The binder covers a patch of ubiquitin-conjugating enzyme E2-17 kDa (isoform X3) made of the N-terminal helix and a neighbouring strand and loop. Methionine, phenylalanine and isoleucine give the patch a hydrophobic centre, bordered by polar and charged side chains.

Target sequence: MSTPARRRLMRDFKRLQEDPPTGVSGAPTDNNIMIWNAVIFGPHDTPFEDGTFKLTIEFTEEYPNKPPTVRFVSKMFHPNVYADGGICLDILQNRWSPTYDVSAILTSIQHLIYRSSITSLIIIIP

The starting design is a 66-residue minibinder that meets this surface with two helices: GDDELEQIFIDHFAEMGPIKAKYDREMREAAQAGAGREEFMRIYRKHAKKGEDAFARFRAKVLANP

Folding the sequences together gives this model.
């Protein structure tokens, strides 16, 4: 028996597979549609182009009415990433809209990383 | 439809459960035995292939769902 949030996440996953944004990937964990693992690949023409940025996304039953919590797996030295891996991004806070899906979330984080990697040091620490 | 998509997810999670359980058990046993990096990597690669194959089948079913 699935909830509306779980059914929406199944549709979000399907859309992500049908039309994947370049340089991102994401999927539910092996046993819980409400927790996802995602990867954003390093931007071209930077020292990080061979790197990967792993993150977790935790949804609640209020999704998509409320945004999920997104955290980087490793510590990052980045102006928009808190010490606990949390991300300072307006669409995950006060500019959230229920029309955003997982693809939009990943694309927004990718843009944040790509823009900062040109001007900032990004360090992935295990 | 949505009911079929949900069943695809249910079946996938049921397939992945045993794979994860064996991976977790083998990793615990290796740690208790004082295993080195090579043994941890062997265990990882063995179960990663099973997981990759299962995910490929799952993805194909999701994409085929109308």
């Amino acid at each position: 028996m699935s909830t509306p949030a779980r059914r929406r996440l199944m549709r979000d996953f399907k859309r992500l597979q049908e039309d994947p944004p370049t340089g991102v990937s994401g999927a539910p964990t092996d046993n819980n549609i409400m927790i996802w693992n995602a990867v954003i690949f390093g931007p071209h023409d930077t020292p990080f182009e061979d790197g990967t940025f792993k993150l977790t996304i935790e949804f609640t039953e209020e999704y998509p009415n409320k945004p999920p919590t997104v955290r980087f797996v490793s510590k990052m030295f980045h102006p928009n990433v808190y010490a606990d891996g949390g991300i300072c991004l307006d669409i995950l806070q006060n500019r959230w809209s229920p029309t955003y899906d997982v693809s939009a979330i990943l694309t927004s984080i990718q843009h944040l990383i790509y823009r900062s990697s040109i001007t900032s040091l990004i360090i992935i620490i295990p | 439809g949505d009911d079929e998509l949900e069943q695809i997810f249910i079946d996938h999670f049921a397939e992945m459960g045993p794979i994860k359980a064996k991976y977790d058990r083998e990793m615990r046993e290796a740690a208790q035995a004082g295993a080195g990096r090579e043994e941890f990597m062997r265990i990882y690669r063995k179960h990663a292939k099973k997981g990759e194959d299962a995910f490929a089948r799952f993805r194909a079913k999701v994409l085929a769902n109308p």

Structures and shifts in binding alike come from computation, not from experiments. Every change is in the binder, and each candidate is compared with the current lead, initially the starting design.

## Candidate 1

Binder Glu6 hydrogen-bonds to target Ser2 and pairs with target Arg7, while binder Arg59 hydrogen-bonds to target Gln17 and binder Val62 touches target Phe13 and Lys14. What do p.Glu6Gln, p.Arg59Ile and p.Val62Ile do?

Result: This is a poorer predicted binder. Gln6 still bonds to target Ser2, though not to its backbone, and the salt bridges to target Arg7 disappear. Ile59 offers only packing, and Ile62 keeps valine's partners. Lost polar contacts are a plausible cause.

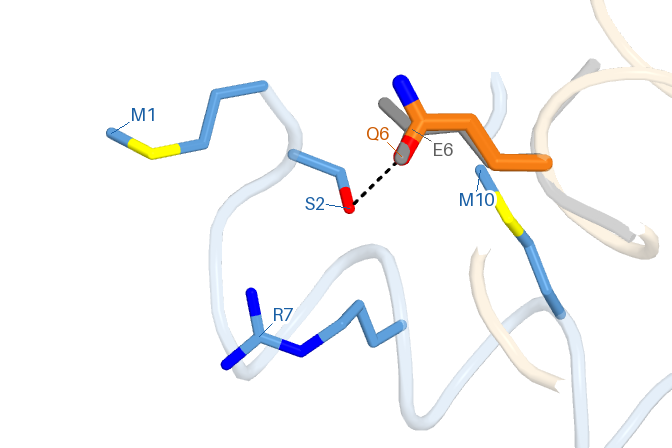
The p.Glu6Gln change, old side chain gray and new orange, with target Ser2, Arg7 and Met10 in blue. These views use one predicted model apiece and draw its polar contacts as dashes; the text goes by what most predictions agree on, which may be fewer bonds.

## Candidate 2

Binder Asp11 and Glu38 have no lasting contact with the target. Do p.Asp11Glu and p.Glu38Lys matter?

Result: The prediction is about level, and the lead stays. Neither new side chain engages the target.

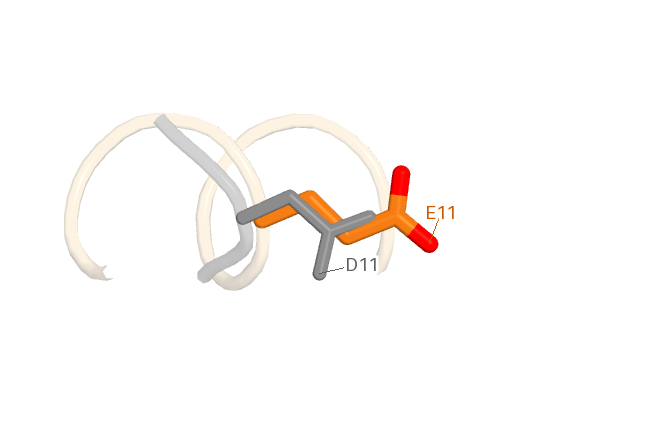
The p.Asp11Glu change, with no target residue close enough to draw.

## Candidate 3

Binder Asp3 and Glu6 pair with target Arg7, binder Met16 touches target Asp30, and binder Phe55 rests on target Phe13 and Ala27. What follows from p.Asp3Ser, p.Glu6Asp, p.Met16Phe and p.Phe55Leu?

Result: The candidate comes out far behind in the prediction, with no reliable placement on the target. Shorter side chains at 3, 6 and 55 may fall short of their partners.

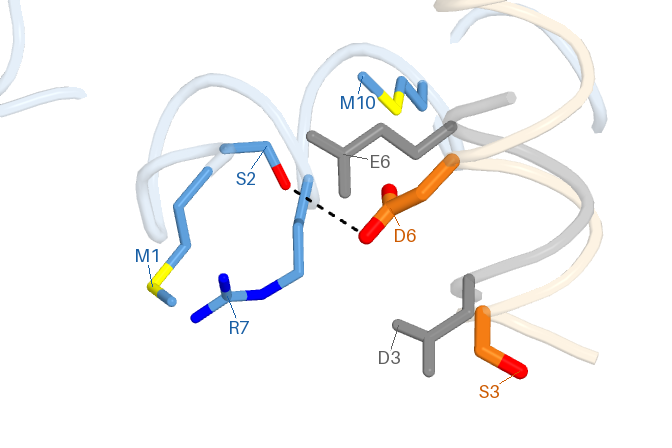
The p.Glu6Asp and p.Asp3Ser changes near target Ser2, Arg7 and Met10.

## Candidate 4

What if p.Asp3Trp and p.Glu6Met put hydrophobic side chains in place of the acids facing target Arg7?

Result: It is a much poorer predicted binder, and its position is uncertain. Greasy groups probably suit this polar edge badly.

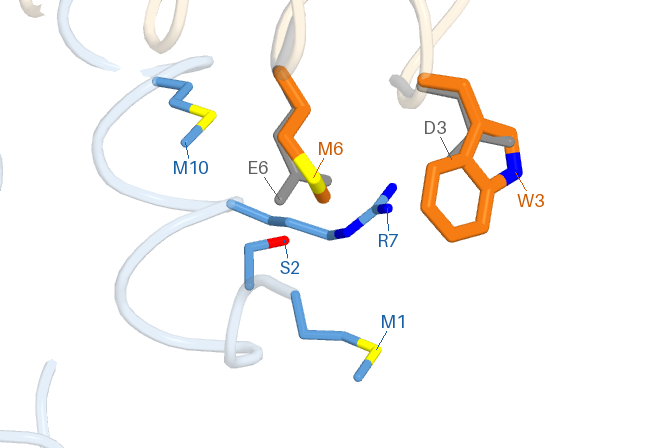
The p.Glu6Met and p.Asp3Trp changes, overlaid on the lead's pose near target Ser2, Arg7 and Met10.

## Candidate 5

Binder Glu6 bonds to target Ser2 and Arg7, and binder Phe13 lies against target Asp30, Asn31 and Ile33. How do p.Glu6Ile and p.Phe13Leu fare?

Result: They land far behind in the prediction, without a trustworthy complex. Isoleucine's side chain cannot hydrogen-bond and leucine offers less surface than a ring, so either could contribute.

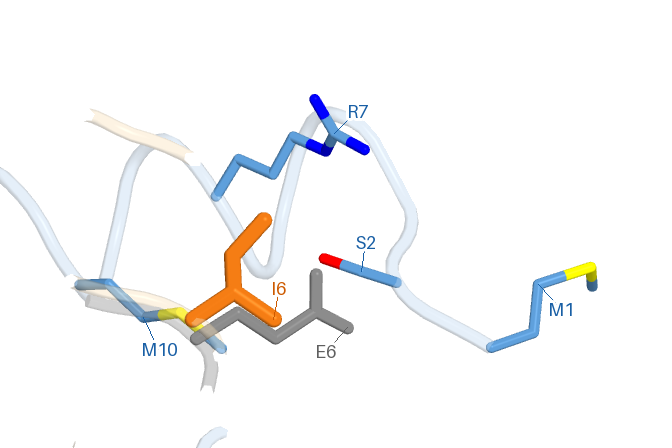
The p.Glu6Ile change beside target Ser2, Arg7 and Met10.

## Candidate 6

Neither Asp24 nor Met41 of the binder holds a contact with the target. What comes of p.Asp24Gln and p.Met41Lys?

Result: This is a better predicted binder and becomes the current lead. Both positions stay off the interface, but binder Lys20 gains a salt bridge to target Asp30. The shift in charge may favor that pairing indirectly.

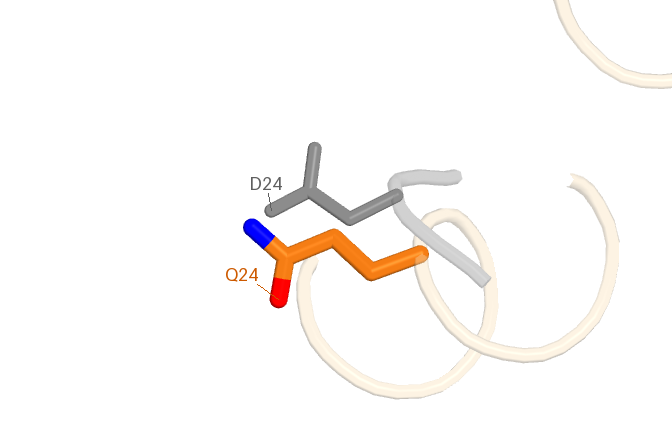
The p.Asp24Gln change, with no target residue within drawing range.

## Candidate 7

Binder Phe13 and Lys20 meet the loop around target Asp30, and binder Val62 touches target Phe13 and Lys14. What happens with p.Phe13Arg, p.Lys20Gly and p.Val62Asp?

Result: Predicted binding is far poorer, and no dependable arrangement emerges. Glycine cannot form a salt bridge, and charges at former hydrophobic contacts are likely costly.

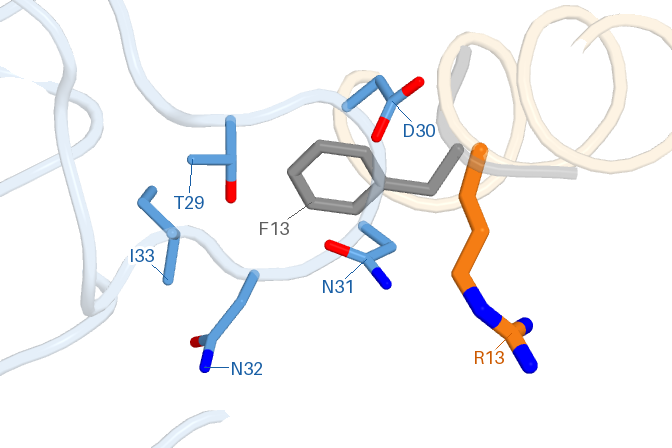
The p.Phe13Arg change, overlaid on the lead's pose near target Asp30, Asn31 and Ile33.

## Candidate 8

Binder Phe9 nestles among target Met10, Phe13 and Ile33, while binder Arg59 bonds to target Gln17. What about p.Phe9Asn with p.Arg59Gln?

Result: The pair falls far behind in the prediction and cannot be placed with confidence. Small, polar asparagine would probably leave the hydrophobic centre underfilled.

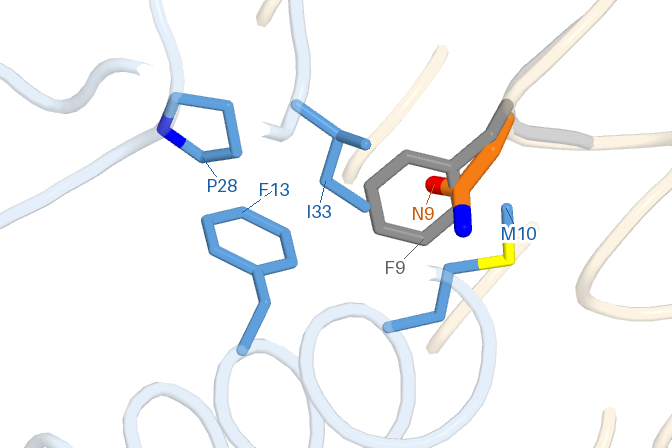
The p.Phe9Asn change, overlaid on the lead's pose among target Met10, Phe13 and Ile33.

## Candidate 9

Binder Leu5 touches target Met10 and Arg11, binder Phe55 target Phe13 and Ala27, and binder Leu63 target Gln17 and Glu18. Binder Pro66 grazes target Lys14. How do p.Leu5Ala, p.Phe55Leu, p.Leu63Ile and p.Pro66Leu compare?

Result: They make a much poorer predicted binder with no settled fit. Trimming positions 5 and 55 may remove useful packing.

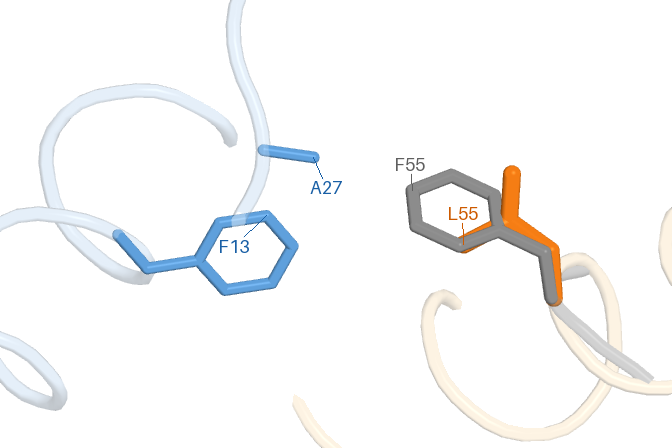
The p.Phe55Leu change, overlaid on the lead's pose beside target Phe13 and Ala27.

## Candidate 10

Binder Leu5 and Val62 lean on the target helix, and binder Phe13 and Met16 on its loop. Where do p.Leu5Tyr, p.Phe13Leu, p.Met16Glu and p.Val62Gln land?

Result: Far behind in the prediction, with the contacts unresolved. Repulsion between Glu16 and target Asp30 is one possible cause.

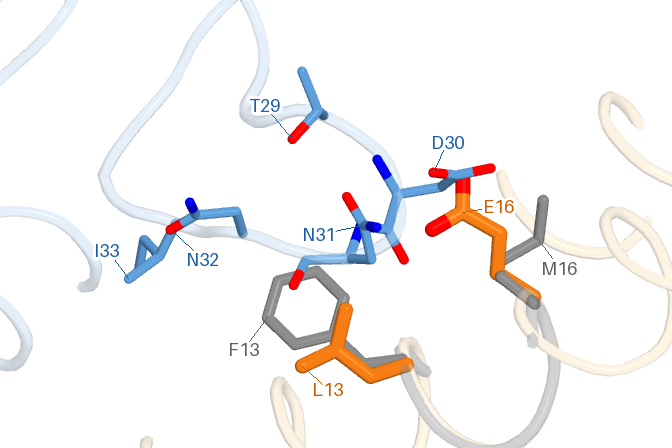
The p.Phe13Leu and p.Met16Glu changes, overlaid on the lead's pose near target Asp30, Asn31 and Ile33.

## Candidate 11

Binder Asp2 pairs with target Arg11, binder Leu5 and Phe9 share target Met10, and binder Arg59 bonds to target Gln17. What do p.Asp2Glu, p.Leu5Met, p.Phe9Trp and p.Arg59Leu bring?

Result: This is a far poorer predicted binder, although Glu2 also reaches target Arg7 and Trp9 adds target Pro28. Hydrogen bonds to target Gln17 and the target Ser2 backbone vanish, as does packing against target Ala27 and Asp30. The bulkier ring may nudge its neighbours out of place.

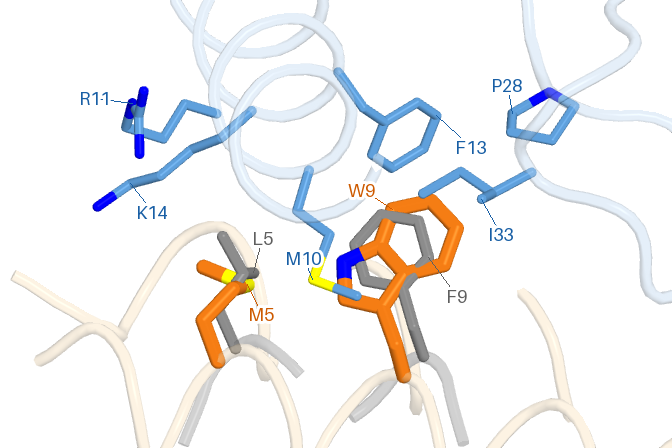
The p.Phe9Trp and p.Leu5Met changes among target Met10, Phe13, Pro28 and Ile33.

## Candidate 12

Binder Asp2, Leu5 and Glu6 engage the target's N-terminal stretch, and binder Phe55 covers target Phe13 and Ala27. What is the effect of p.Asp2Glu, p.Leu5Phe, p.Glu6His and p.Phe55Asn?

Result: The prediction puts this candidate far behind and gives no credible docking. Losing both the acid at 6 and the ring at 55 could explain it.

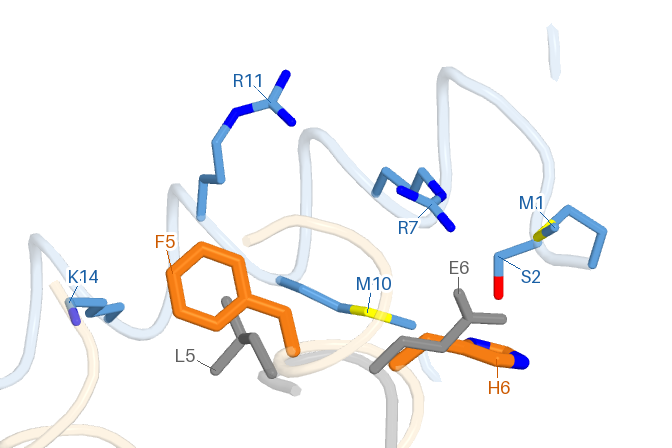
The p.Glu6His and p.Leu5Phe changes, overlaid on the lead's pose near target Ser2, Arg7, Met10 and Arg11.

## Candidate 13

Binder Glu6, Phe9 and Arg59 meet target Arg7, the hydrophobic centre and target Gln17, respectively. How do p.Glu6Arg, p.Phe9Tyr and p.Arg59Tyr perform?

Result: A much poorer predicted binder emerges, its orientation unclear. Arg6 may repel target Arg7, and the Tyr9 hydroxyl may be hard to bury.

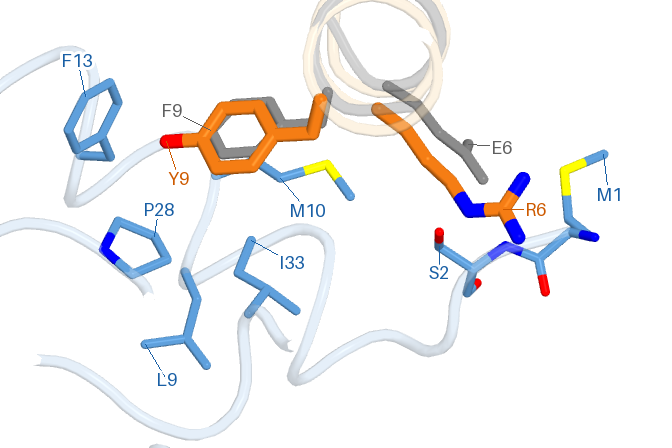
The p.Phe9Tyr and p.Glu6Arg changes, overlaid on the lead's pose near target Ser2, Met10, Phe13 and Ile33.

## Candidate 14

Binder Phe13 touches target Asp30, Asn31 and Ile33, binder Arg59 bonds to target Gln17, and binder Pro66 brushes target Lys14. What do p.Phe13Tyr, p.Arg59Lys and p.Pro66Ala yield?

Result: The candidate comes out behind in the prediction. Tyr13 gains a hydrogen bond to the target Thr29 backbone but leaves target Ile33, while Lys59 and Ala66 only skim the surface. The new bond apparently cannot offset the losses at target Ile33 and Gln17.

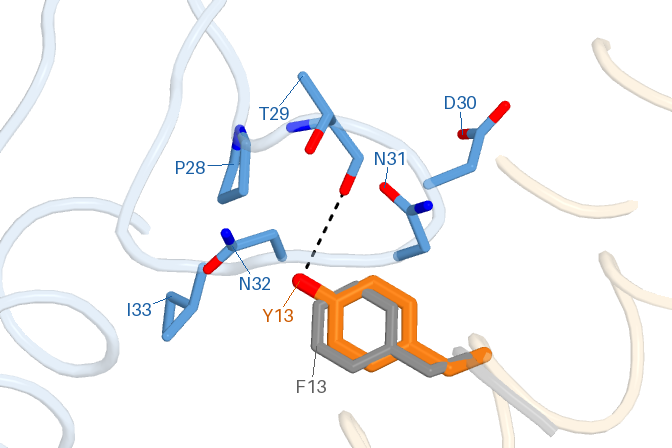
The p.Phe13Tyr change beside target Thr29, Asp30, Asn31 and Ile33.

## Candidate 15

Binder His12 and Pro18 lack stable target contacts, binder Met16 touches target Asp30, and binder Pro66 grazes target Lys14. What follows from p.His12Arg, p.Met16Ala, p.Pro18Lys and p.Pro66Gln?

Result: It comes out ahead in the prediction, and all four changes join the current lead. Arg12 forms a salt bridge with target Asp30, which Ala16 still touches; Lys18 and Gln66 make little or no contact. Binder Asp3, Glu6 and Lys20 lose their salt bridges, so the contacts do not fully explain the gain.

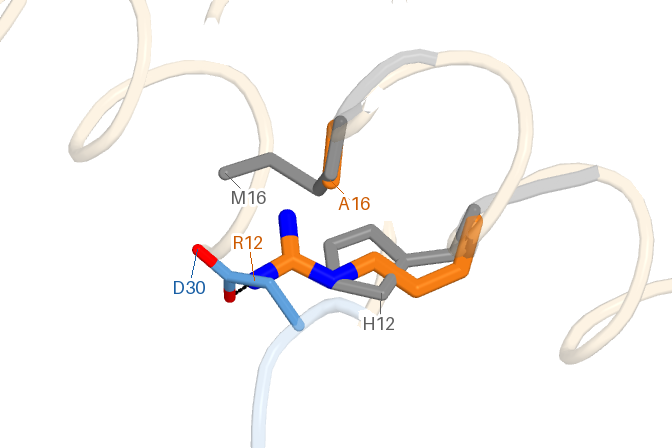
The p.Met16Ala and p.His12Arg changes beside target Asp30.

## Candidate 16

Binder Glu38 and His47 sit off the interface, while binder Asn65 hydrogen-bonds to target Lys14. How do p.Glu38Lys, p.His47Phe and p.Asn65Ser fare?

Result: This better predicted binder takes over as the current lead. Ser65 keeps the bonds to target Lys14 and the other two remain out of contact, leaving the improvement unexplained.

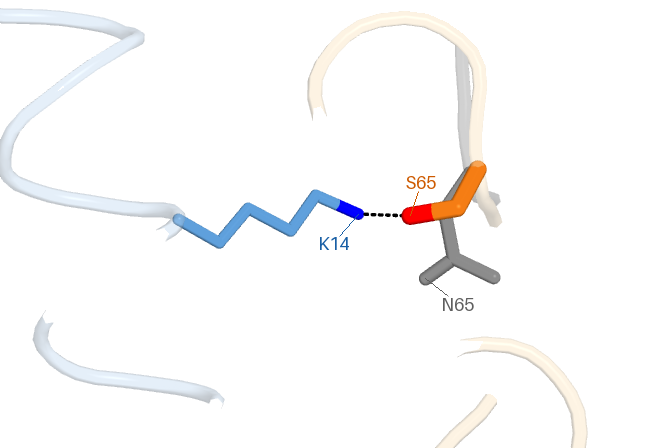
The p.Asn65Ser change beside target Lys14.

## What the target wants

Candidate 16 is the best overall and a far better predicted binder than the start. It carries the changes from candidates 6, 15 and 16.

Final sequence: GDDELEQIFIDRFAEAGKIKAKYQREMREAAQAGAGRKEFKRIYRKFAKKGEDAFARFRAKVLASQ

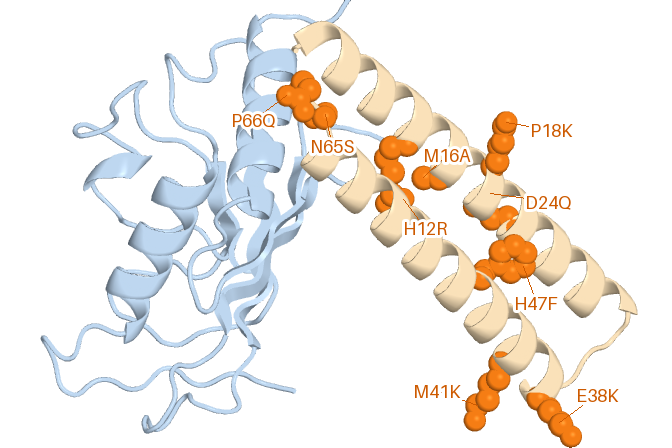
The final complex, target pale blue and binder pale orange, with side chains that differ from the start as orange spheres.

Because changes always come in groups, single-position lessons are inferences. The predictions favor keeping phenylalanine at binder positions 9, 13, 55 and 58, over target Met10, Phe13, Ala27 and Ile33, flanked by the binder's aliphatic Leu5, Val62 and Leu63. Alanine suffices at 16.

Around the rim, they favor binder Asp2 against target Arg11, binder Glu6 bonding to target Ser2, binder Arg59 bonding to target Gln17, and serine or asparagine at 65 for target Lys14. Salt bridges to target Arg7 appear dispensable. A positive partner for target Asp30 accompanies two gains, though that pairing is not among the final design's contacts.

The predictions disfavor combinations that replace binder Glu6 or Arg59, resize the central rings, or put polar groups at hydrophobic contacts. Every gain leaves that core intact and alters only the rim or positions outside the interface.